# Substitutions in an antibody Fv against an OB-fold protein

The target is an OB-fold nucleic acid binding domain-containing protein from Actinomycetota.

Target sequence: MGIRNMVKGLKTPVDELDRQRVQGRFEPHREGRVALSECPLRQKVEVIGEVSRMRVVPRAGCPSLEIVVSDGSGEATAVFHGRRRIKGIGPGQAIALCGVARQSNGRMVFLNPAYTLLA

Starting Fv, with heavy and light chains each numbered sequentially: VH: QVQLQQSGAELAKPGASVNLSCKASGYTFTSNFMHWVKQRPGQGLEWIGYIELDFDEISYNQQFKDKATLTADKSSSTAYMQLSRLTYEDSSVYYCARGYDPNPPLPSGLAVWGTGTTVTVSS VL: DVLMTQIPLSLPVSLGDQASISCRSSQNLLYPNGNNYLEWYLQKPGQSPKLLIYKASNRFSGVPDRFSGSGSGTDFTLKISRVEAEDLGVYYCFQILNEPDTFGSGTKLEIK

Predicted complex (target, then binder):
């Protein structure tokens, strides 16, 4: 790897500190769960992380709530059809998702997973 | 043991609709995904899509999103596919298929297939 | 969409021969968890497809050990060490990494 490429690859310290904070938050709670970076597809899994961002996307005339969950190792999107919001879900909320992950264009998605809000 | 029972052959005219059913029996599924696959006479397999049976969440192959409508009745363990605005190109055998993995980390492949439903579109 | 190319389209054999079927994916099927999301199916004449191999190299329960899958990323191979009459039919590869899931065009294994 050239010196020029190494300089271009540096992340901002704030972004890396936040990733490390999130990873540290959820690493102790991995029992029975998989890291998002290693989540198997098309198998029932439980994952845990923090809501990093969310949006409402219209689909076929109905709203879908998309929440992005991060555990510091990776990201997944949970999609909830027919909803604009879910009580207790907002940025920073710890959440466990139980369901089957799938992928399209490299983006991991859980369709209408079971969820548990965590402290 | 685990079986998928598909509805009987359908004969229909161009422009009509048909409804195909696929009933699961036996309980050992690790995935709530029911897949549908098309096969024209003497030709290969085409993935239509799946429906996730707990929440009726659907993924379609784009080429079928205006042709097929997937639904399910979880209480009867039955998945349905409606084919609309039939043309001669829709004459095919249609399979349902589902994963079988009673104990992770066993595989999630399509281990269980129905026997197929033949749809014939003719004037 | 992920294009799955199978070679050959037809493979005439004598019973007892070794057979080798190739499947090439237009996209990398190796996921960061180390799994290749590639499956192999056999469809015998007049029957539904049957799962042979999952995750590129794992034989499904009840599949004879004369079947083996190999490869990673974009290039995959199914081998049959000694072809038996019950092995005749059409073989399909199938990717499930990126939706829509896609089948290869098929390889017909038939008697010379």
């Amino acid at each position: 790897m050239g010196i020029r490429n190494m300089v271009k690859g540096l992340k901002t310290p704030v972004d890396e500190l936040d990733r490390q904070r999130v990873q540290g938050r959820f690493e102790p709670h991995r029992e029975g769960r998989v890291a998002l970076s290693e989540c198997p597809l098309r198998q029932k899994v439980e994952v845990i992380g923090e809501v990093s961002r969310m949006r409402v996307v219209p689909r076929a005339g109905c709203p879908s709530l998309e929440i992005v969950v991060s555990d510091g190792s990776g990201e997944a999107t949970a999609v909830f059809h027919g909803r604009r919001r879910i009580k207790g879900i907002g940025p920073g909320q710890a959440i466990a998702l139980c369901g089957v992950a799938r992928q399209s264009n490299g983006r991991m998605v859980f369709l209408n997973p079971a969820y548990t809000l965590l402290a | 043991q685990v079986q998928l029972q598909q509805s009987g052959a359908e004969l229909a005219k161009p422009g009509a609709s048909v409804n195909l059913s696929c009933k699961a029996s036996g309980y050992t599924f690790t995935s709530n995904f029911m897949h549908w696959v098309k096969q024209r006479p003497g030709q290969g397999l085409e993935w239509i899509g799946y429906i996730e049976l707990d929440f009726d969440e659907i993924s379609y192959n784009q080429q079928f999103k205006d042709k097929a409508t997937l639904t399910a009745d979880k209480s009867s363990s039955t998945a349905y596919m409606q084919l609309s605005r039939l043309t001669y190109e829709d004459s095919s055998v249609y399979y349902c298929a589902r994963g079988y993995d009673p104990n992770p980390p066993l595989p999630s492949g399509l281990a269980v297939w129905g026997t197929g439903t033949t749809v014939t579109v003719s004037s | 969409d992920v294009l799955m190319t199978q070679i050959p389209l037809s493979l005439p054999v004598s019973l007892g021969d070794q057979a080798s079927i190739s499947c090439r994916s237009s996209q990398n099927l190796l996921y960061p968890n180390g799994n290749n999301y590639l499956e192999w199916y056999l469809q015998k004449p007049g029957q539904s497809p049957k799962l042979l191999i999952y995750k590129a190299s794992n034989r499904f329960s009840g599949v004879p050990d004369r079947f083996s899958g190999s490869g990673s990323g974009t290039d995959f191979t199914l081998k049959i060490s000694r072809v038996e009459a019950e092995d005749l039919g059409v073989y399909y590869c199938f990717q499930i990494l990126n939706e829509p899931d896609t089948f290869g065009s098929g390889t017909k294994l038939e008697i010379k």

All structures and outcomes here are computed predictions, and none has been tested by experiment.

## Heavy H35->Y + light Y37->W

The mutant heavy H35->Y + light Y37->W has lower predicted affinity than the starting design, which remains the working design. Originally, light Y37 rests against target L41 and hydrogen-bonds to its backbone, while heavy H35 grazes target R42. Both replacements are larger, so crowding is plausible, but the mutant cannot be placed reliably enough to tell.

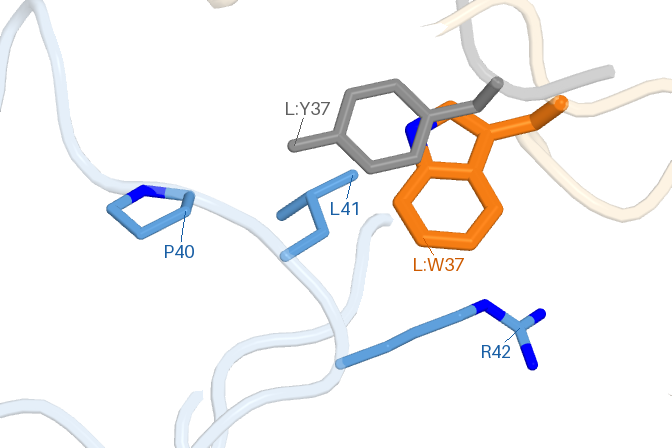
Light Y37->W, with the old side chain gray, the new one orange, and target P40, L41 and R42 blue. Dashes in these pictures mark polar contacts in a single prediction; the text counts only contacts that most of the models share.

## Heavy E52->Y + light N98->D

Grafting heavy E52->Y + light N98->D onto the working design improves its predicted grip, and both substitutions carry forward. Heavy E52 has no stable partner, whereas the tyrosine lies against target V100, a sensible match of ring and hydrophobic side chain.

Light D98 keeps the asparagine's hydrogen bonds to the backbone of target N105 and G106, a job well suited to a carboxylate. It now leans on target Q103 and S104, though the bond to Q103 goes, as does one from heavy E57 to target N112. Either substitution could account for the gain.

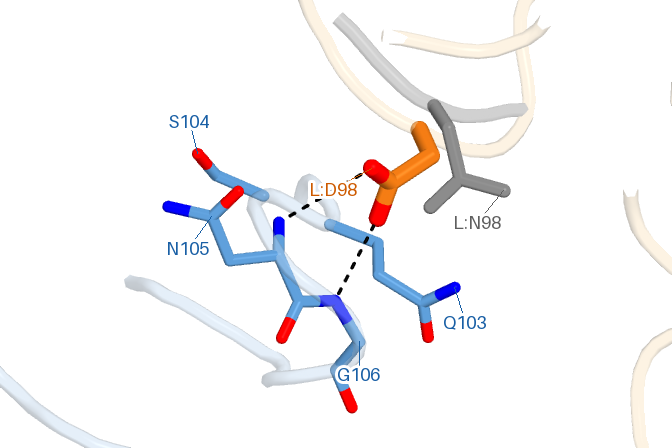
Light N98->D beside target Q103, S104, N105 and G106.

## Heavy D56->T + light L97->Y

The heavy D56->T + light L97->Y form is predicted to perform on a par with the working design and is not kept. Heavy position 56 gives up a faint contact with target N112, and light Y97 only brushes target L41 and Q103, as the leucine does. Neither side chain seems to contribute much here.

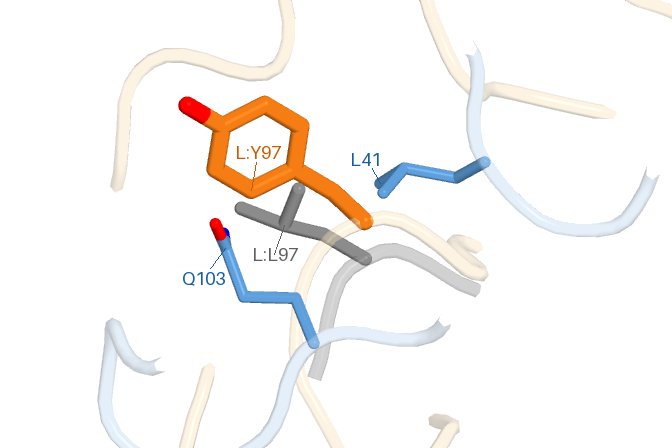
Light L97->Y with target L41 and Q103.

## Light Y37->W + light D98->H

With light Y37->W + light D98->H, the Fv is a much weaker predicted binder than the working design. The substitutions replace the groups that bond to the target backbone at L41 and at N105 and G106. Such bonds demand precise geometry, which bulkier rings may not supply, but there is no trustworthy model of the mutant complex to confirm this.

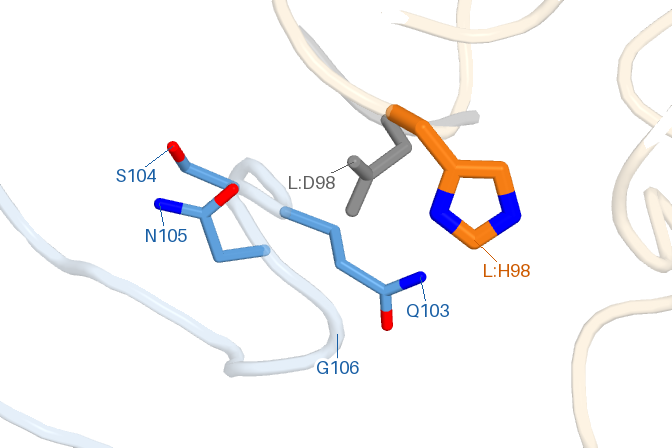
Light D98->H laid onto the earlier design's pose, with target Q103, S104, N105 and G106.

## Light I96->A + light D98->S

Predicted binding holds steady with light I96->A + light D98->S, and the working design stays unchanged. Light A96 keeps the main-chain hydrogen bond to target R42 but loses the isoleucine's packing. Light S98 lets go of target S104 through G106 and only skims Q103, and the backbone bond between light E99 and target Q103 disappears. The contacts do not explain why these losses cost so little.

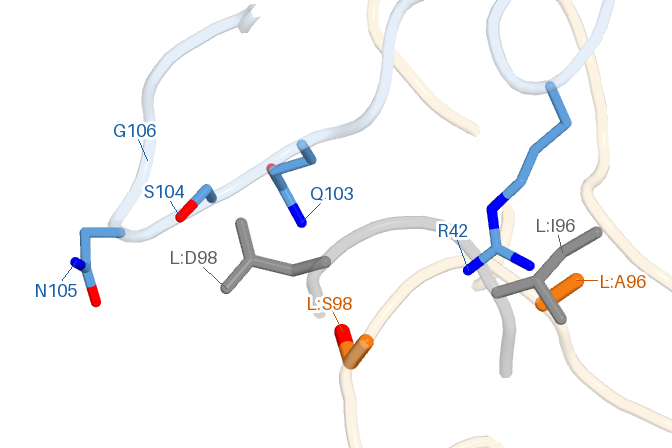
Light I96->A + light D98->S with target R42 and Q103 through G106.

## Heavy F33->D + heavy P107->N

Introducing heavy F33->D + heavy P107->N strengthens predicted binding, and this mutant becomes the working design. Heavy position 33 trades hydrophobic contact with target V100 for a salt bridge to target R102. Heavy N107 comes within glancing distance of target L41, R42 and Q43, where the proline has no lasting contact. Light E99 loses its salt bridge to target R42.

The new charge pair is the likelier source of the gain, perhaps affordable because heavy Y52 already covers target V100, but neither substitution is tested alone.

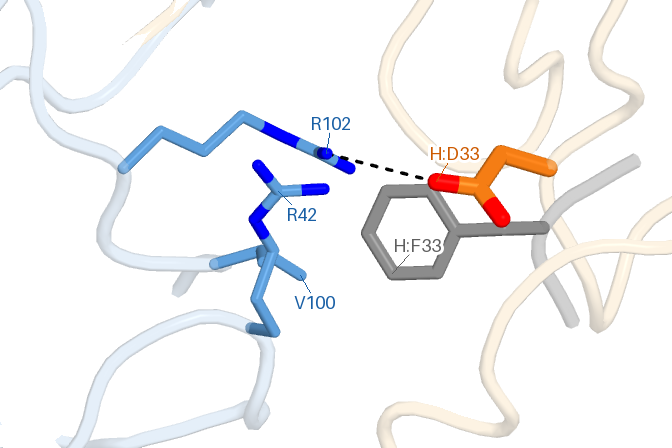
Heavy F33->D with target R42, V100 and R102.

## Heavy N103->E + light D98->S

The mutant heavy N103->E + light D98->S has lower computed affinity than the working design. Heavy N103 sits at the edge of target K44, yet the glutamate finds no salt bridge there. Light S98 loses the aspartate's whole hold on target Q103 through G106, which by now includes a hydrogen bond to Q103. Heavy F55, D56 and P102 also shed contacts. Since the same serine is tolerated alongside light I96->A, its cost may depend on context, or the glutamate may be responsible.

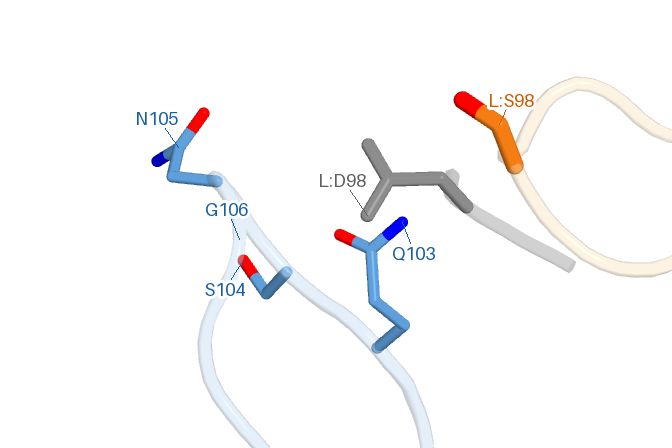
Light D98->S beside target Q103, S104, N105 and G106.

## Heavy D33->G + heavy Y50->W

Putting heavy D33->G + heavy Y50->W into the working design loosens its modelled grip. Both original residues hold target R102, heavy D33 by a salt bridge and heavy Y50 by a hydrogen bond and packing. Glycine offers no side chain, and the tryptophan settles against target V100 instead. Light E99 picks up salt bridges to target R42 and R102, apparently too little to offset these losses and others at heavy D56 and P102.

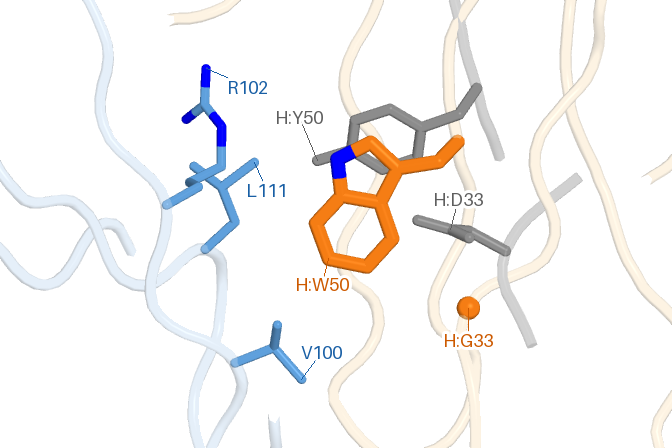
Heavy D33->G + heavy Y50->W with target V100, R102 and L111.

## Heavy Y50->K + heavy P102->A

The heavy Y50->K + heavy P102->A form is expected to bind about as well as the working design, which is retained. Heavy K50 puts a positive charge near target R102, and the heavy D33 salt bridge is lost, but light E99 pairs with that arginine and may compensate. Heavy A102 preserves the proline's contact with target Q43 and its backbone bond to K44, and also nestles against K44, so the proline ring looks dispensable.

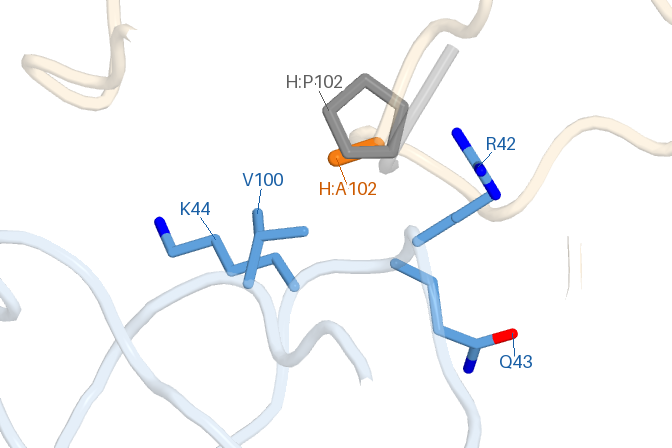
Heavy P102->A with target R42, Q43, K44 and V100.

## Heavy D33->R + light Y37->W

An Fv carrying heavy D33->R + light Y37->W is a far weaker predicted binder than the working design. Reversing the charge at heavy 33 removes the salt bridge to target R102 and sets an arginine near target R42, where repulsion is likely. Light W37 shifts onto target R42, abandoning the tyrosine's packing and hydrogen bond at L41. Both changes look damaging, and a new bond from heavy S59 to target R102 does not rescue the mutant.

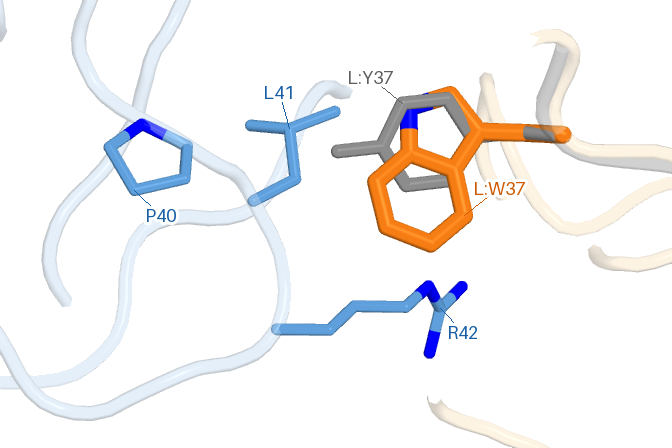
Light Y37->W with target P40, L41 and R42.

## Heavy F55->V + light D98->S

Predicted binding deteriorates sharply with heavy F55->V + light D98->S. In the working design, heavy F55 lies against target K44, C98, G99 and P113, and its backbone bonds to N112. Valine is probably too short to span that surface, and the serine puts the light chain's hold on target Q103 through G106 at risk. The mutant's placement is too uncertain to read new contacts from.

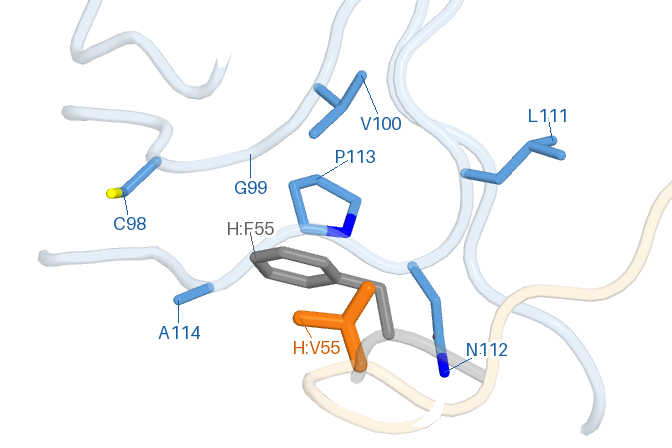
Heavy F55->V laid onto the earlier design's pose, with target C98 through V100 and L111 through A114.

## Heavy F55->K + light L97->R

Substituting heavy F55->K + light L97->R greatly weakens computed binding relative to the working design. The lysine exchanges the ring's broad contact for a passing touch on target N112. Heavy E57 turns to N112 as well, losing its salt bridge with target R102. Light R97 stays as peripheral as the leucine, which points toward the heavy substitution, although extra positive charge at either site may be unwelcome on this basic surface.

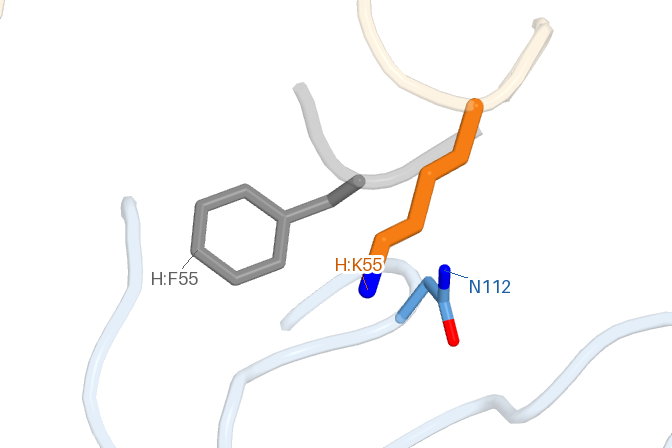
Heavy F55->K near target N112, with the old binder laid onto the new pose.

## Heavy Y50->R + light L97->P

The mutant heavy Y50->R + light L97->P has far lower predicted affinity than the working design. No dependable pose emerges, so the explanation is tentative. Arginine replaces a hydrogen-bonding partner of target R102 with a like charge, but lysine is tolerated there, so charge alone is an incomplete answer. The larger guanidinium may fit poorly, or proline may distort the loop carrying light I96 and D98.

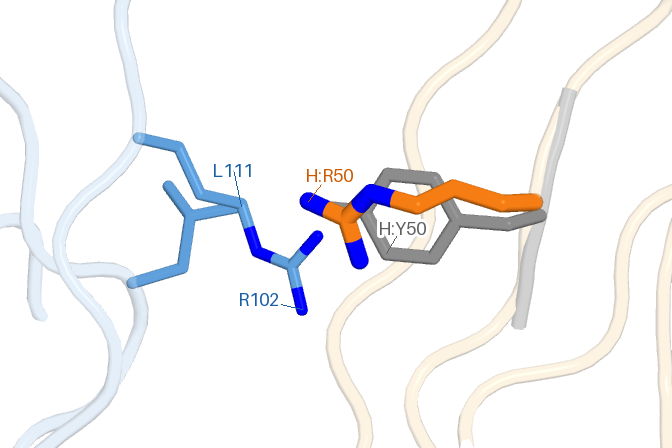
Heavy Y50->R laid onto the earlier design's pose, with target R102 and L111.

## Heavy F55->S + light L97->H

Grafting heavy F55->S + light L97->H onto the working design loosens its predicted grip. The serine loses the phenylalanine's packing and just reaches target L111 and N112, while heavy D33 and E57 both lose their salt bridges to target R102. Light H97 gains a hydrogen bond to target Q103, and light E99 a salt bridge to R42, which may soften the loss.

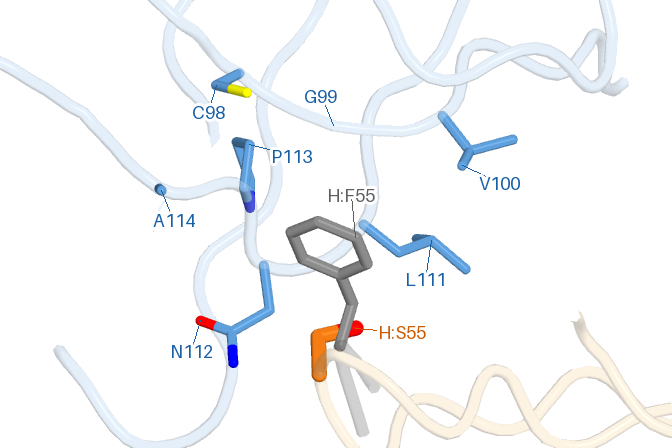
Heavy F55->S with target C98 through V100 and L111 through A114.

## Heavy P104->K + light P32->K

The heavy P104->K + light P32->K form is predicted to outperform the working design and takes its place. Light P32 only grazes target S37, whereas the lysine lies along it and hydrogen-bonds to the backbone of target L36 and S37. A long, flexible donor suits the exposed carbonyls of a loop. Heavy position 104 goes from no stable contact to a marginal one with target Q43, and heavy F55 loses its hold on target N112 and P113. The contacts suggest light K32 matters more, though removing either proline could also reshape a loop.

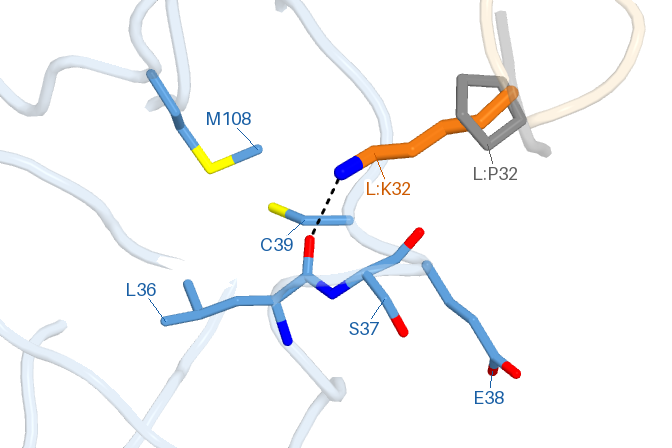
Light P32->K with target L36, S37, E38, C39 and M108.

## Heavy E57->A + heavy G99->E

Modelled binding falls below that of the working design with heavy E57->A + heavy G99->E. Heavy A57 still touches target L111 but cannot make the salt bridge to R102. Heavy E99, replacing a glycine with no steady contact, approaches target R42 without pairing with it. Heavy Y50, Y100 and P102 also lose interactions, suggesting a wider disturbance that a new bridge from light E99 to target R102 cannot repair.

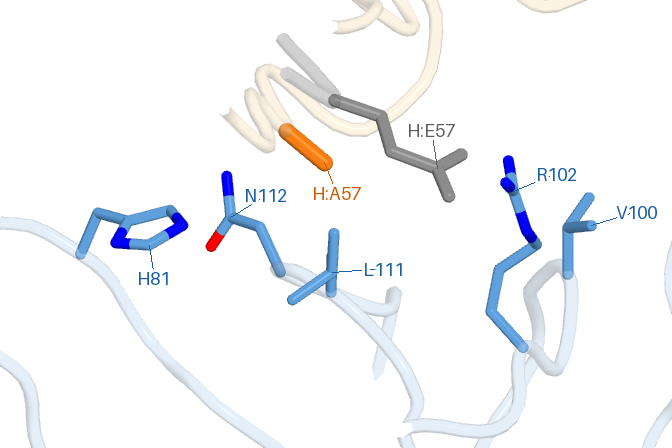
Heavy E57->A with target H81, V100, R102, L111 and N112.

## Light I96->S + light E99->D

Introducing light I96->S + light E99->D weakens predicted binding, so the working design stands. The main-chain hydrogen bonds survive, from light 96 to target R42 and from light 99 to target Q103. The visible loss is the isoleucine's packing against target R42, but alanine loses that too without an evident penalty. Serine's polarity or aspartate's shorter reach may matter; the contacts do not settle it.

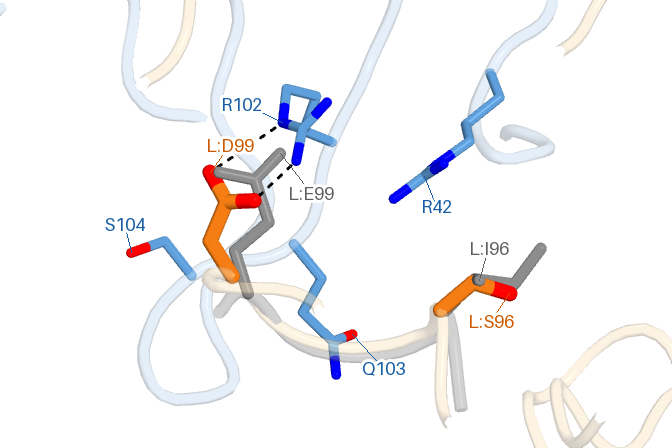
Light I96->S + light E99->D with target R42, R102, Q103 and S104.

## The resulting design and what the target favors

The best design carries heavy F33->D + E52->Y + P104->K + P107->N and light P32->K + N98->D. It is predicted to bind far better than the starting Fv, with a confidently modelled interface.

Final sequence: VH: QVQLQQSGAELAKPGASVNLSCKASGYTFTSNDMHWVKQRPGQGLEWIGYIYLDFDEISYNQQFKDKATLTADKSSSTAYMQLSRLTYEDSSVYYCARGYDPNKPLNSGLAVWGTGTTVTVSS VL: DVLMTQIPLSLPVSLGDQASISCRSSQNLLYKNGNNYLEWYLQKPGQSPKLLIYKASNRFSGVPDRFSGSGSGTDFTLKISRVEAEDLGVYYCFQILDEPDTFGSGTKLEIK

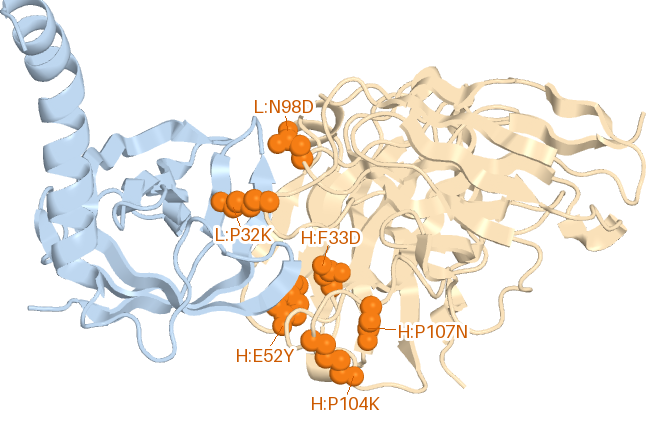
The final complex, with the target pale blue, the binder pale orange, and side chains that differ from the start as orange spheres.

The predictions favor acidic side chains that can reach the basic residues on the target's strands. Heavy D33 and E57 pair with target R102, supported by heavy Y50, while heavy D54 pairs with target K44 and light D101 with target R42. Aromatic and aliphatic groups supply the packing: heavy Y52 and P102 against target V100, heavy Y100 and light I96 against target R42, and light Y31 and Y37 against target L41. The target's loops call for backbone partners, with a donor such as light K32 at L36 and S37 and an acceptor such as light D98 at N105 and G106.

Because every substitution comes paired with another, the cautions are inferences. The predictions disfavor removing the acids at heavy 33 and 57, especially reversing the charge at 33, and show no benefit from extra glutamates at heavy 99 or 103. Every mutant with tryptophan at light 37 fares worse, as do those with arginine or tryptophan at heavy 50, proline at light 97 or histidine at light 98. The predictions also favor keeping phenylalanine at heavy 55: although it is not a principal contact in the final model, mutants with valine, serine or lysine there all lose ground.